# Substitutions in a nanobody against a DUF433 protein

The target is a DUF433 domain-containing protein from Acidobacteriota, possibly a single domain of it.

Target sequence: MTSEYIEERNGGYYIAGTRISLDSVVYSFERGNSPEAIRQSFPLLKLSQIYGAIAFYLDHQTEIRQYLENEDRRIQESTVPLSEANPELWARLQRAREGLSKPRQ

Starting nanobody, numbered sequentially like the target: QVQLQESGGGLVQAGGSLRLSCAVSGIPIYLHLMYWYRQAPGKQRELVAIIDRFDKTKYADSAKGRFTISRDNTKNTVYLQMDNLKPEDTAVYYCNARSRDGNYWGQGTQVTVSS

The two are predicted to dock like this:
Amino acid sequence: MTSEYIEERNGGYYIAGTRISLDSVVYSFERGNSPEAIRQSFPLLKLSQIYGAIAFYLDHQTEIRQYLENEDRRIQESTVPLSEANPELWARLQRAREGLSKPRQ
Amino acid sequence: QVQLQESGGGLVQAGGSLRLSCAVSGIPIYLHLMYWYRQAPGKQRELVAIIDRFDKTKYADSAKGRFTISRDNTKNTVYLQMDNLKPEDTAVYYCNARSRDGNYWGQGTQVTVSS
Repeated sequence: MTSEYIEERNGGYYIAGTRISLDSVVYSFERGNSPEAIRQSFPLLKLSQIYGAIAFYLDHQTEIRQYLENEDRRIQESTVPLSEANPELWARLQRAREGLSKPRQ
Repeated sequence: QVQLQESGGGLVQAGGSLRLSCAVSGIPIYLHLMYWYRQAPGKQRELVAIIDRFDKTKYADSAKGRFTISRDNTKNTVYLQMDNLKPEDTAVYYCNARSRDGNYWGQGTQVTVSS
């Protein structure tokens, strides 16, 4: 879902025509910051872009919250390699890979 | 310039408590997932705790029920409260901040738990 103010790129939502994520505006807004305060943190954005992003969020709040939670989950899953998260499973997988790669005589 | 600075480590008796702090400058922690890792000598670095951008927490099995991650967005600081410490908790503890666009580490603080 997009709007005049929001575009989707590579599975993420961004302020249209910028590299600023919808995440940045939404999390600042949820901390109680006004659009004017948000603009002080993101001076490349116009107030209209910030208000547009907030309006989009409020109109799609359940879906955008789920998207943000999914992004957090993805970041979590990518930051702990299997060798650290589950050393026993990692060792089993390495042995299986070695067996598949073993040359035949 | 992004800096994460851990503090609050030290020597403590088994059964004791410590509170680690990670003071962050150059990035706002409310936009990042915040992590605590630890590394004991001769071992791989392991995850201890996570707090996500919605303040949901996750803990390694070894930390559940004893450690608590929290943050104060107004001070831009993350904490790890460690209770009922055991000698096997002895390690260097590292703070880590991650988002889709960045991954930043602190230098670590030593925690030593004596018998």

All structures and outcomes here are predictions from a structural model, unverified by experiment.

## Trial 1: methionine in place of Phe54

Swapped into the starting design, methionine in place of Phe54 is predicted to boost binding. In CDR2, phenylalanine rests against the target's Tyr27, Leu68 and Glu69. Methionine keeps Leu68 and Glu69 but leaves Tyr27, to which the binder's Arg53 also loses a hydrogen bond. Lost contacts do not explain a gain, though a nonaromatic chain may fit this helical surface more easily. The variant becomes the working design.

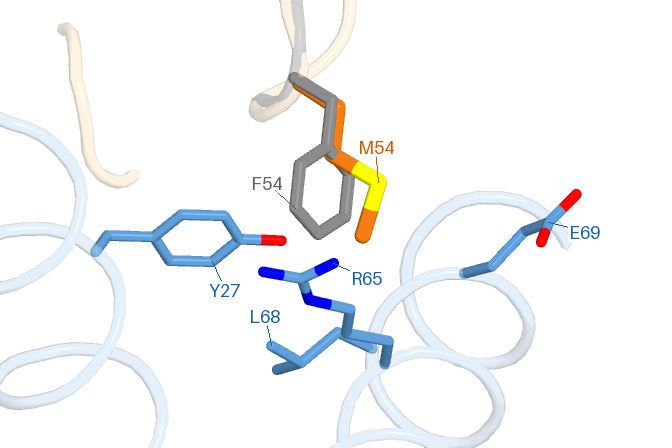
Methionine in place of Phe54 near the target's Tyr27, Leu68 and Glu69, with the old side chain gray, the new one orange and target residues blue. Each close-up shows one of several predicted models, with close polar atoms joined by dashes; some don't hold up in repeat predictions, and the text doesn't count them.

## Trial 2: tyrosine in place of His32

With tyrosine in place of His32, predicted affinity improves over the working design. Neither residue makes a lasting target contact from this CDR1 position. Elsewhere, the binder's Ile50 gains contact with the target's Gln76, and in CDR3, Arg100 meets target Tyr14 while Asp101 hydrogen-bonds to target Ser21. The benefit may be indirect, through the arrangement of the loops. Tyr32 is carried forward.

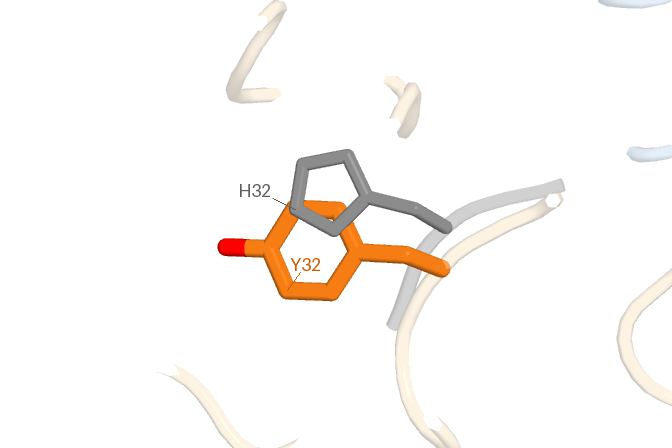
Tyrosine in place of His32, with no target residue near enough to draw.

## Trial 3: histidine in place of Arg98

Against the working design, the variant with histidine in place of Arg98 roughly ties on predicted affinity. This CDR3 arginine touches the target's Ile75 and forms a salt bridge with its Glu84. Histidine retains Ile75 and trades the bridge for a hydrogen bond to target Thr79, suggesting that the charge pair is dispensable. Arg98 stays.

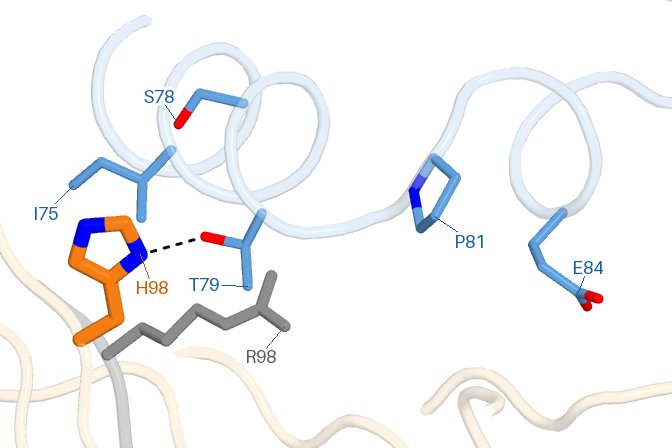
Histidine in place of Arg98, beside the target's Ile75, Thr79 and Glu84.

## Trial 4: valine in place of Arg53

In this binder, valine in place of Arg53 sharply reduces predicted binding. From CDR2, arginine forms salt bridges with the target's Asp23 and Asp72, lies against its Tyr27 and Asp72, and makes a backbone hydrogen bond with Asp72. The valine variant has no reliably placed complex, plausibly because a short, neutral side chain cannot pair with either aspartate. Arg53 is retained.

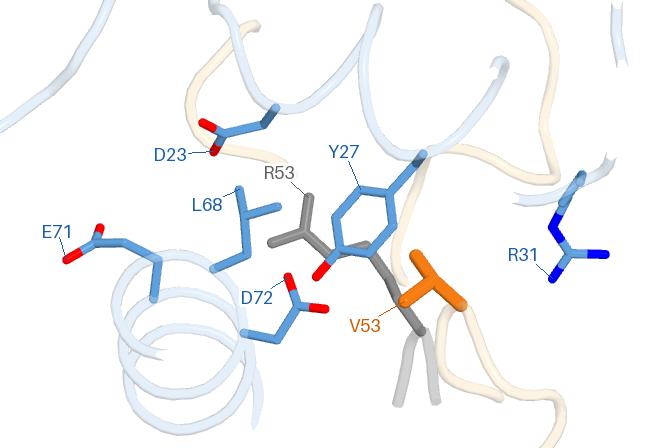
Valine in place of Arg53, with the target's Asp23, Tyr27 and Asp72.

## Trial 5: lysine in place of Arg53

The binder with lysine in place of Arg53 is a far weaker predicted hit than the working design. Lysine still touches the target's Tyr27 and pairs with its Asp72, but misses Asp23, and the backbone hydrogen bond moves to target Arg31. The binder shifts, its Leu33 leaving target Gln76 and its Asp55 pairing with target Arg31. Charge alone seems insufficient: arginine's broad guanidinium group can span both aspartates, whereas lysine's compact amine apparently cannot. The substitution is dropped.

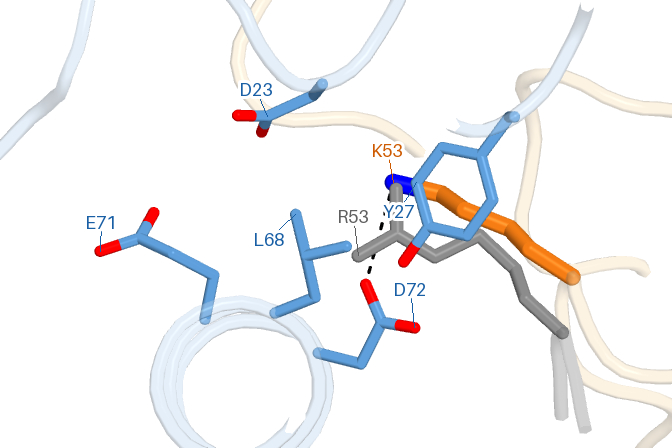
Lysine in place of Arg53, among the target's Asp23, Tyr27 and Asp72.

## Trial 6: phenylalanine in place of Tyr30

Carrying phenylalanine in place of Tyr30, the binder is essentially unchanged in predicted binding relative to the working design. Either ring sits against the target's Tyr27, Ser28 and Arg31 from CDR1. Removing the hydroxyl costs a hydrogen bond to target Asn33, and the CDR3 contacts gained in trial 2 also lapse. These appear to matter little while the ring remains. Tyr30 stays.

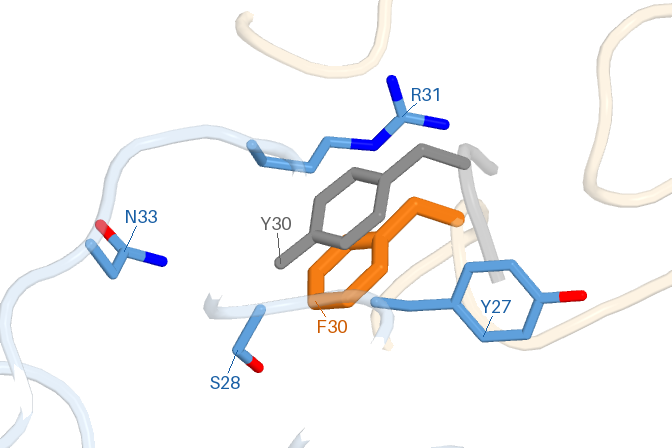
Phenylalanine in place of Tyr30, near the target's Tyr27, Ser28, Arg31 and Asn33.

## Trial 7: phenylalanine in place of Arg53

Introduced into the working design, phenylalanine in place of Arg53 is expected to impair binding severely. No dependable binding position emerges. A ring could in principle lie against the target's Tyr27, but it offers no charge to Asp23 and Asp72, so bulk seems a poor replacement for arginine's salt bridges. The working design is unchanged.

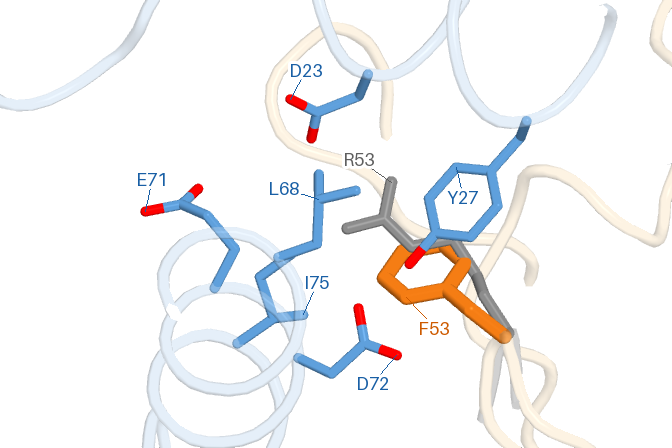
Phenylalanine in place of Arg53, shown with the target's Asp23, Tyr27 and Asp72.

## Trial 8: asparagine in place of Leu33

With asparagine in place of Leu33, computed affinity declines steeply from the working design. This CDR1 leucine nestles against Asp72, Ile75 and Gln76 on a target helix, whereas asparagine only grazes Asp72 and Ile75. The binder moves, and its Arg53 loses its packing and backbone hydrogen bond with target Asp72. Leucine's nonpolar bulk probably seats the binder on this helix in a way that a polar amide cannot. Leu33 is kept.

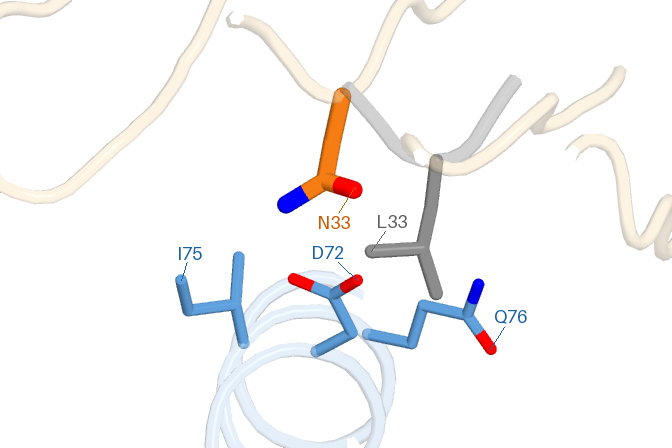
Asparagine in place of Leu33, facing the target's Asp72, Ile75 and Gln76.

## Trial 9: serine in place of Gly102

Against the working design, the variant with serine in place of Gly102 wins on predicted affinity. Neither residue consistently touches the target, and the binder's nearby Arg100 and Asp101 lose their contacts with target Tyr14 and Ser21, respectively. The contacts leave the gain unexplained, although serine is less flexible than glycine and might steady CDR3. Ser102 joins the working design.

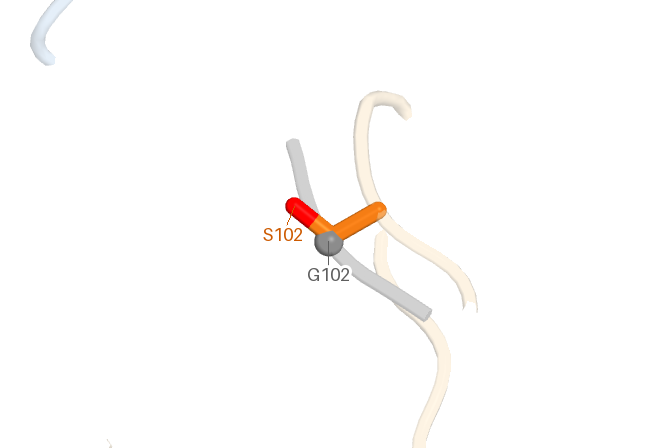
Serine in place of Gly102, with no target residue close enough to show.

## Trial 10: asparagine in place of Arg53

In this binder, asparagine in place of Arg53 greatly reduces expected binding. Arginine's contacts with the target's Asp23, Tyr27 and Asp72 give way to an uncertain placement of the whole binder. Asparagine can donate hydrogen bonds, but probably lacks the reach and charge to join the aspartates. Arg53 remains.

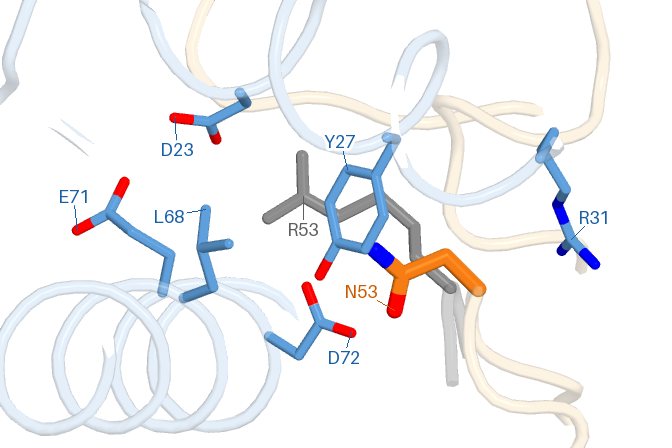
Asparagine in place of Arg53, alongside the target's Asp23, Tyr27 and Asp72.

## Trial 11: threonine in place of Ser99

The binder with threonine in place of Ser99 is a stronger predicted hit than the working design. Both residues only brush the target's Ile75, so the contacts do not account for the difference. Threonine's branched side chain may restrict CDR3 to a useful shape. Thr99 is carried forward.

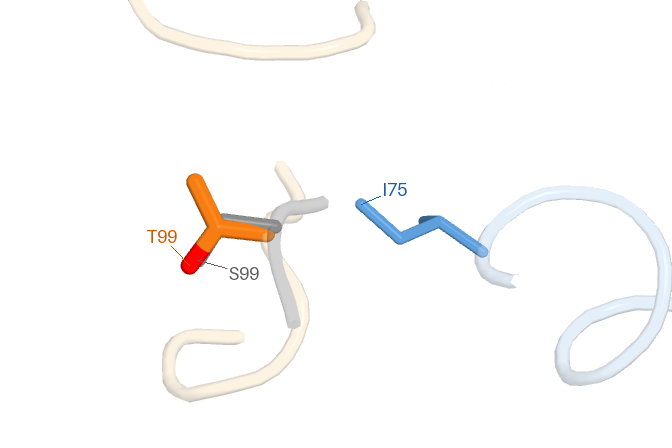
Threonine in place of Ser99, near the target's Ile75.

## Trial 12: leucine in place of Met54

Carrying leucine in place of Met54, the binder is about level with the working design in modelled binding. Leucine keeps methionine's contact with the target's Glu69 but not with its Leu68. Taken with trial 1, this suggests that an aliphatic side chain suits the position better than phenylalanine, with its exact shape mattering less. Met54 stays.

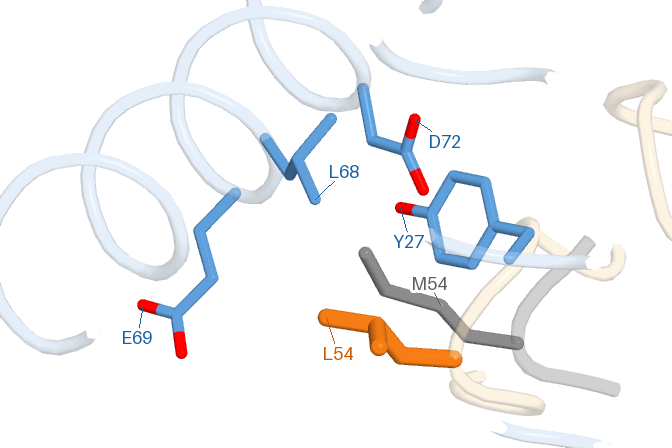
Leucine in place of Met54, beside the target's Leu68 and Glu69.

## Trial 13: lysine in place of Arg53

Swapped into the working design, which now includes Thr99 and Ser102, lysine in place of Arg53 greatly impairs predicted binding. As in trial 5, it pairs with the target's Asp72 but not Asp23, and the binder shifts. The binder's Tyr30 leaves target Tyr27, and its Leu33 leaves target Gln76. The CDR3 substitutions do not appear to relieve the need for arginine, which is retained.

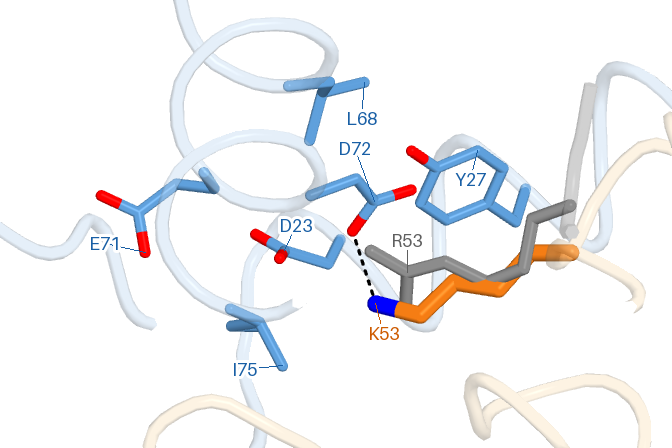
Lysine in place of Arg53, drawn with the target's Asp23, Tyr27 and Asp72.

## Trial 14: alanine in place of Tyr30

With alanine in place of Tyr30, predicted affinity falls far below that of the working design. Tyrosine covers the target's Tyr27, Ser28 and Arg31 and hydrogen-bonds to its Ser28 and Asn33, while alanine reaches only Arg31. The binder is displaced, and its Arg53 trades a backbone hydrogen bond with target Asp72 for one with target Arg31. Since phenylalanine is tolerated, the missing ring is the likely cause. Tyr30 is kept.

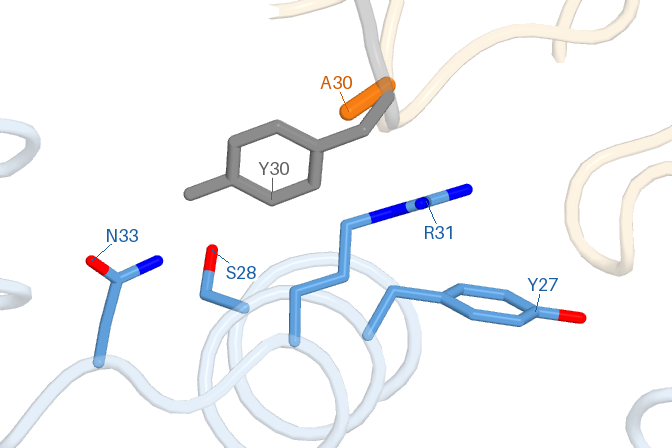
Alanine in place of Tyr30, opposite the target's Tyr27, Ser28, Arg31 and Asn33.

## Trial 15: methionine in place of Arg98

Against the working design, the variant with methionine in place of Arg98 about ties on computed affinity. Arginine now rests on the target's Thr79, while methionine touches its Ile75. As with histidine, giving up the charge costs little, suggesting a permissive position. Arg98 stays.

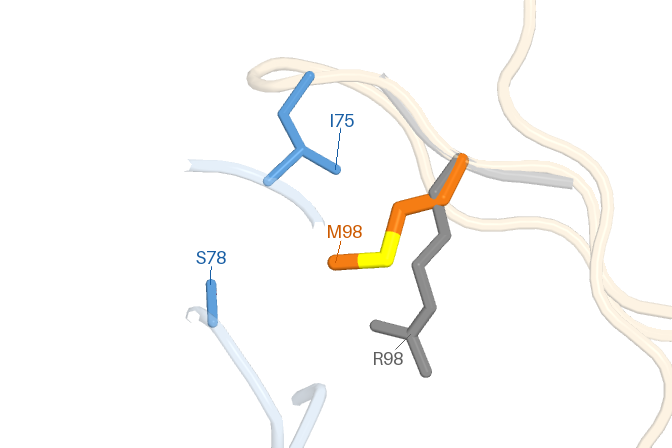
Methionine in place of Arg98, near the target's Ile75 and Ser78.

## Trial 16: phenylalanine in place of Leu31

In this binder, phenylalanine in place of Leu31 strongly reduces predicted binding. The CDR1 leucine fits against the target's Ser24 and Tyr27. Phenylalanine keeps Ser24 but leaves Tyr27 for the target's Ser28, Ser41 and Phe42. The binder shifts, pulling its Tyr30 off target Tyr27 and Ser28. The larger ring seems to find new partners at the expense of its neighbor's fit. Leu31 is retained.

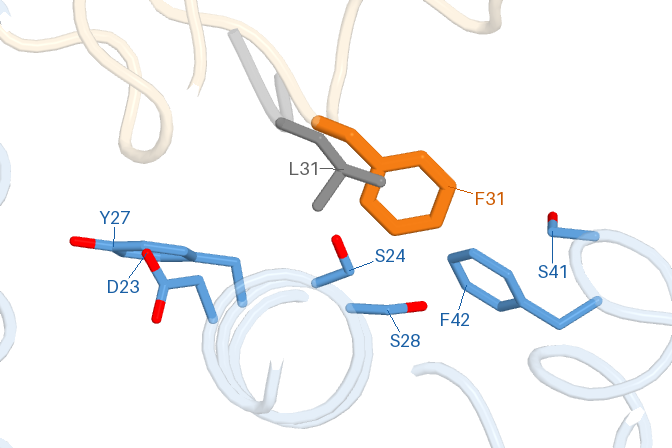
Phenylalanine in place of Leu31, among the target's Ser24, Tyr27, Ser28, Ser41 and Phe42.

## The final design

The best design overall comes from trial 11 and carries Tyr32, Met54, Thr99 and Ser102. Its interface is confidently modelled, and its predicted binding is far better than the starting design's.

Final sequence: QVQLQESGGGLVQAGGSLRLSCAVSGIPIYLYLMYWYRQAPGKQRELVAIIDRMDKTKYADSAKGRFTISRDNTKNTVYLQMDNLKPEDTAVYYCNARTRDSNYWGQGTQVTVSS

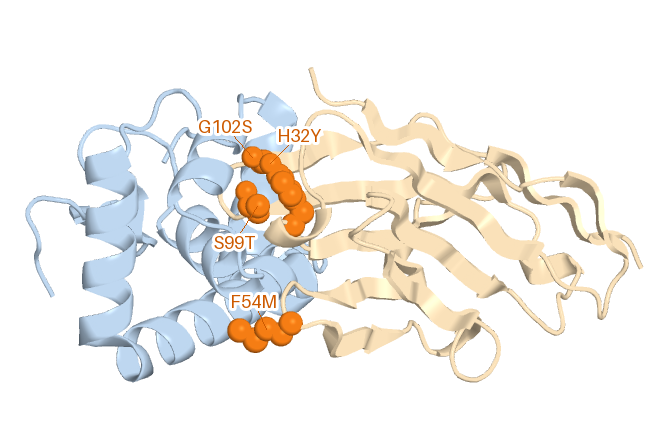
The final complex, with the target pale blue, the binder pale orange and side chains that differ from the start as orange spheres.

## What this target wants from a binder

The predictions favor arginine at binder position 53, bridging the target's Asp23 and Asp72 beside Tyr27. Around it, they favor an aromatic ring at 30 against target Tyr27, Ser28 and Arg31, leucine at 31 against target Ser24 and Tyr27, and leucine at 33 against target Asp72, Ile75 and Gln76. Binder position 54 does best with methionine or leucine near target Glu69, while 98 accepts arginine, histidine or methionine. Tyr32, Thr99 and Ser102 are each favored despite little or no target contact.

The predictions argue against replacing the binder's Arg53, even with lysine, and against shrinking Tyr30 to alanine, enlarging Leu31 to phenylalanine or putting a polar amide at 33. Each of these shifts the modelled binder or leaves its position uncertain, and new contacts made after a shift do not make up the loss.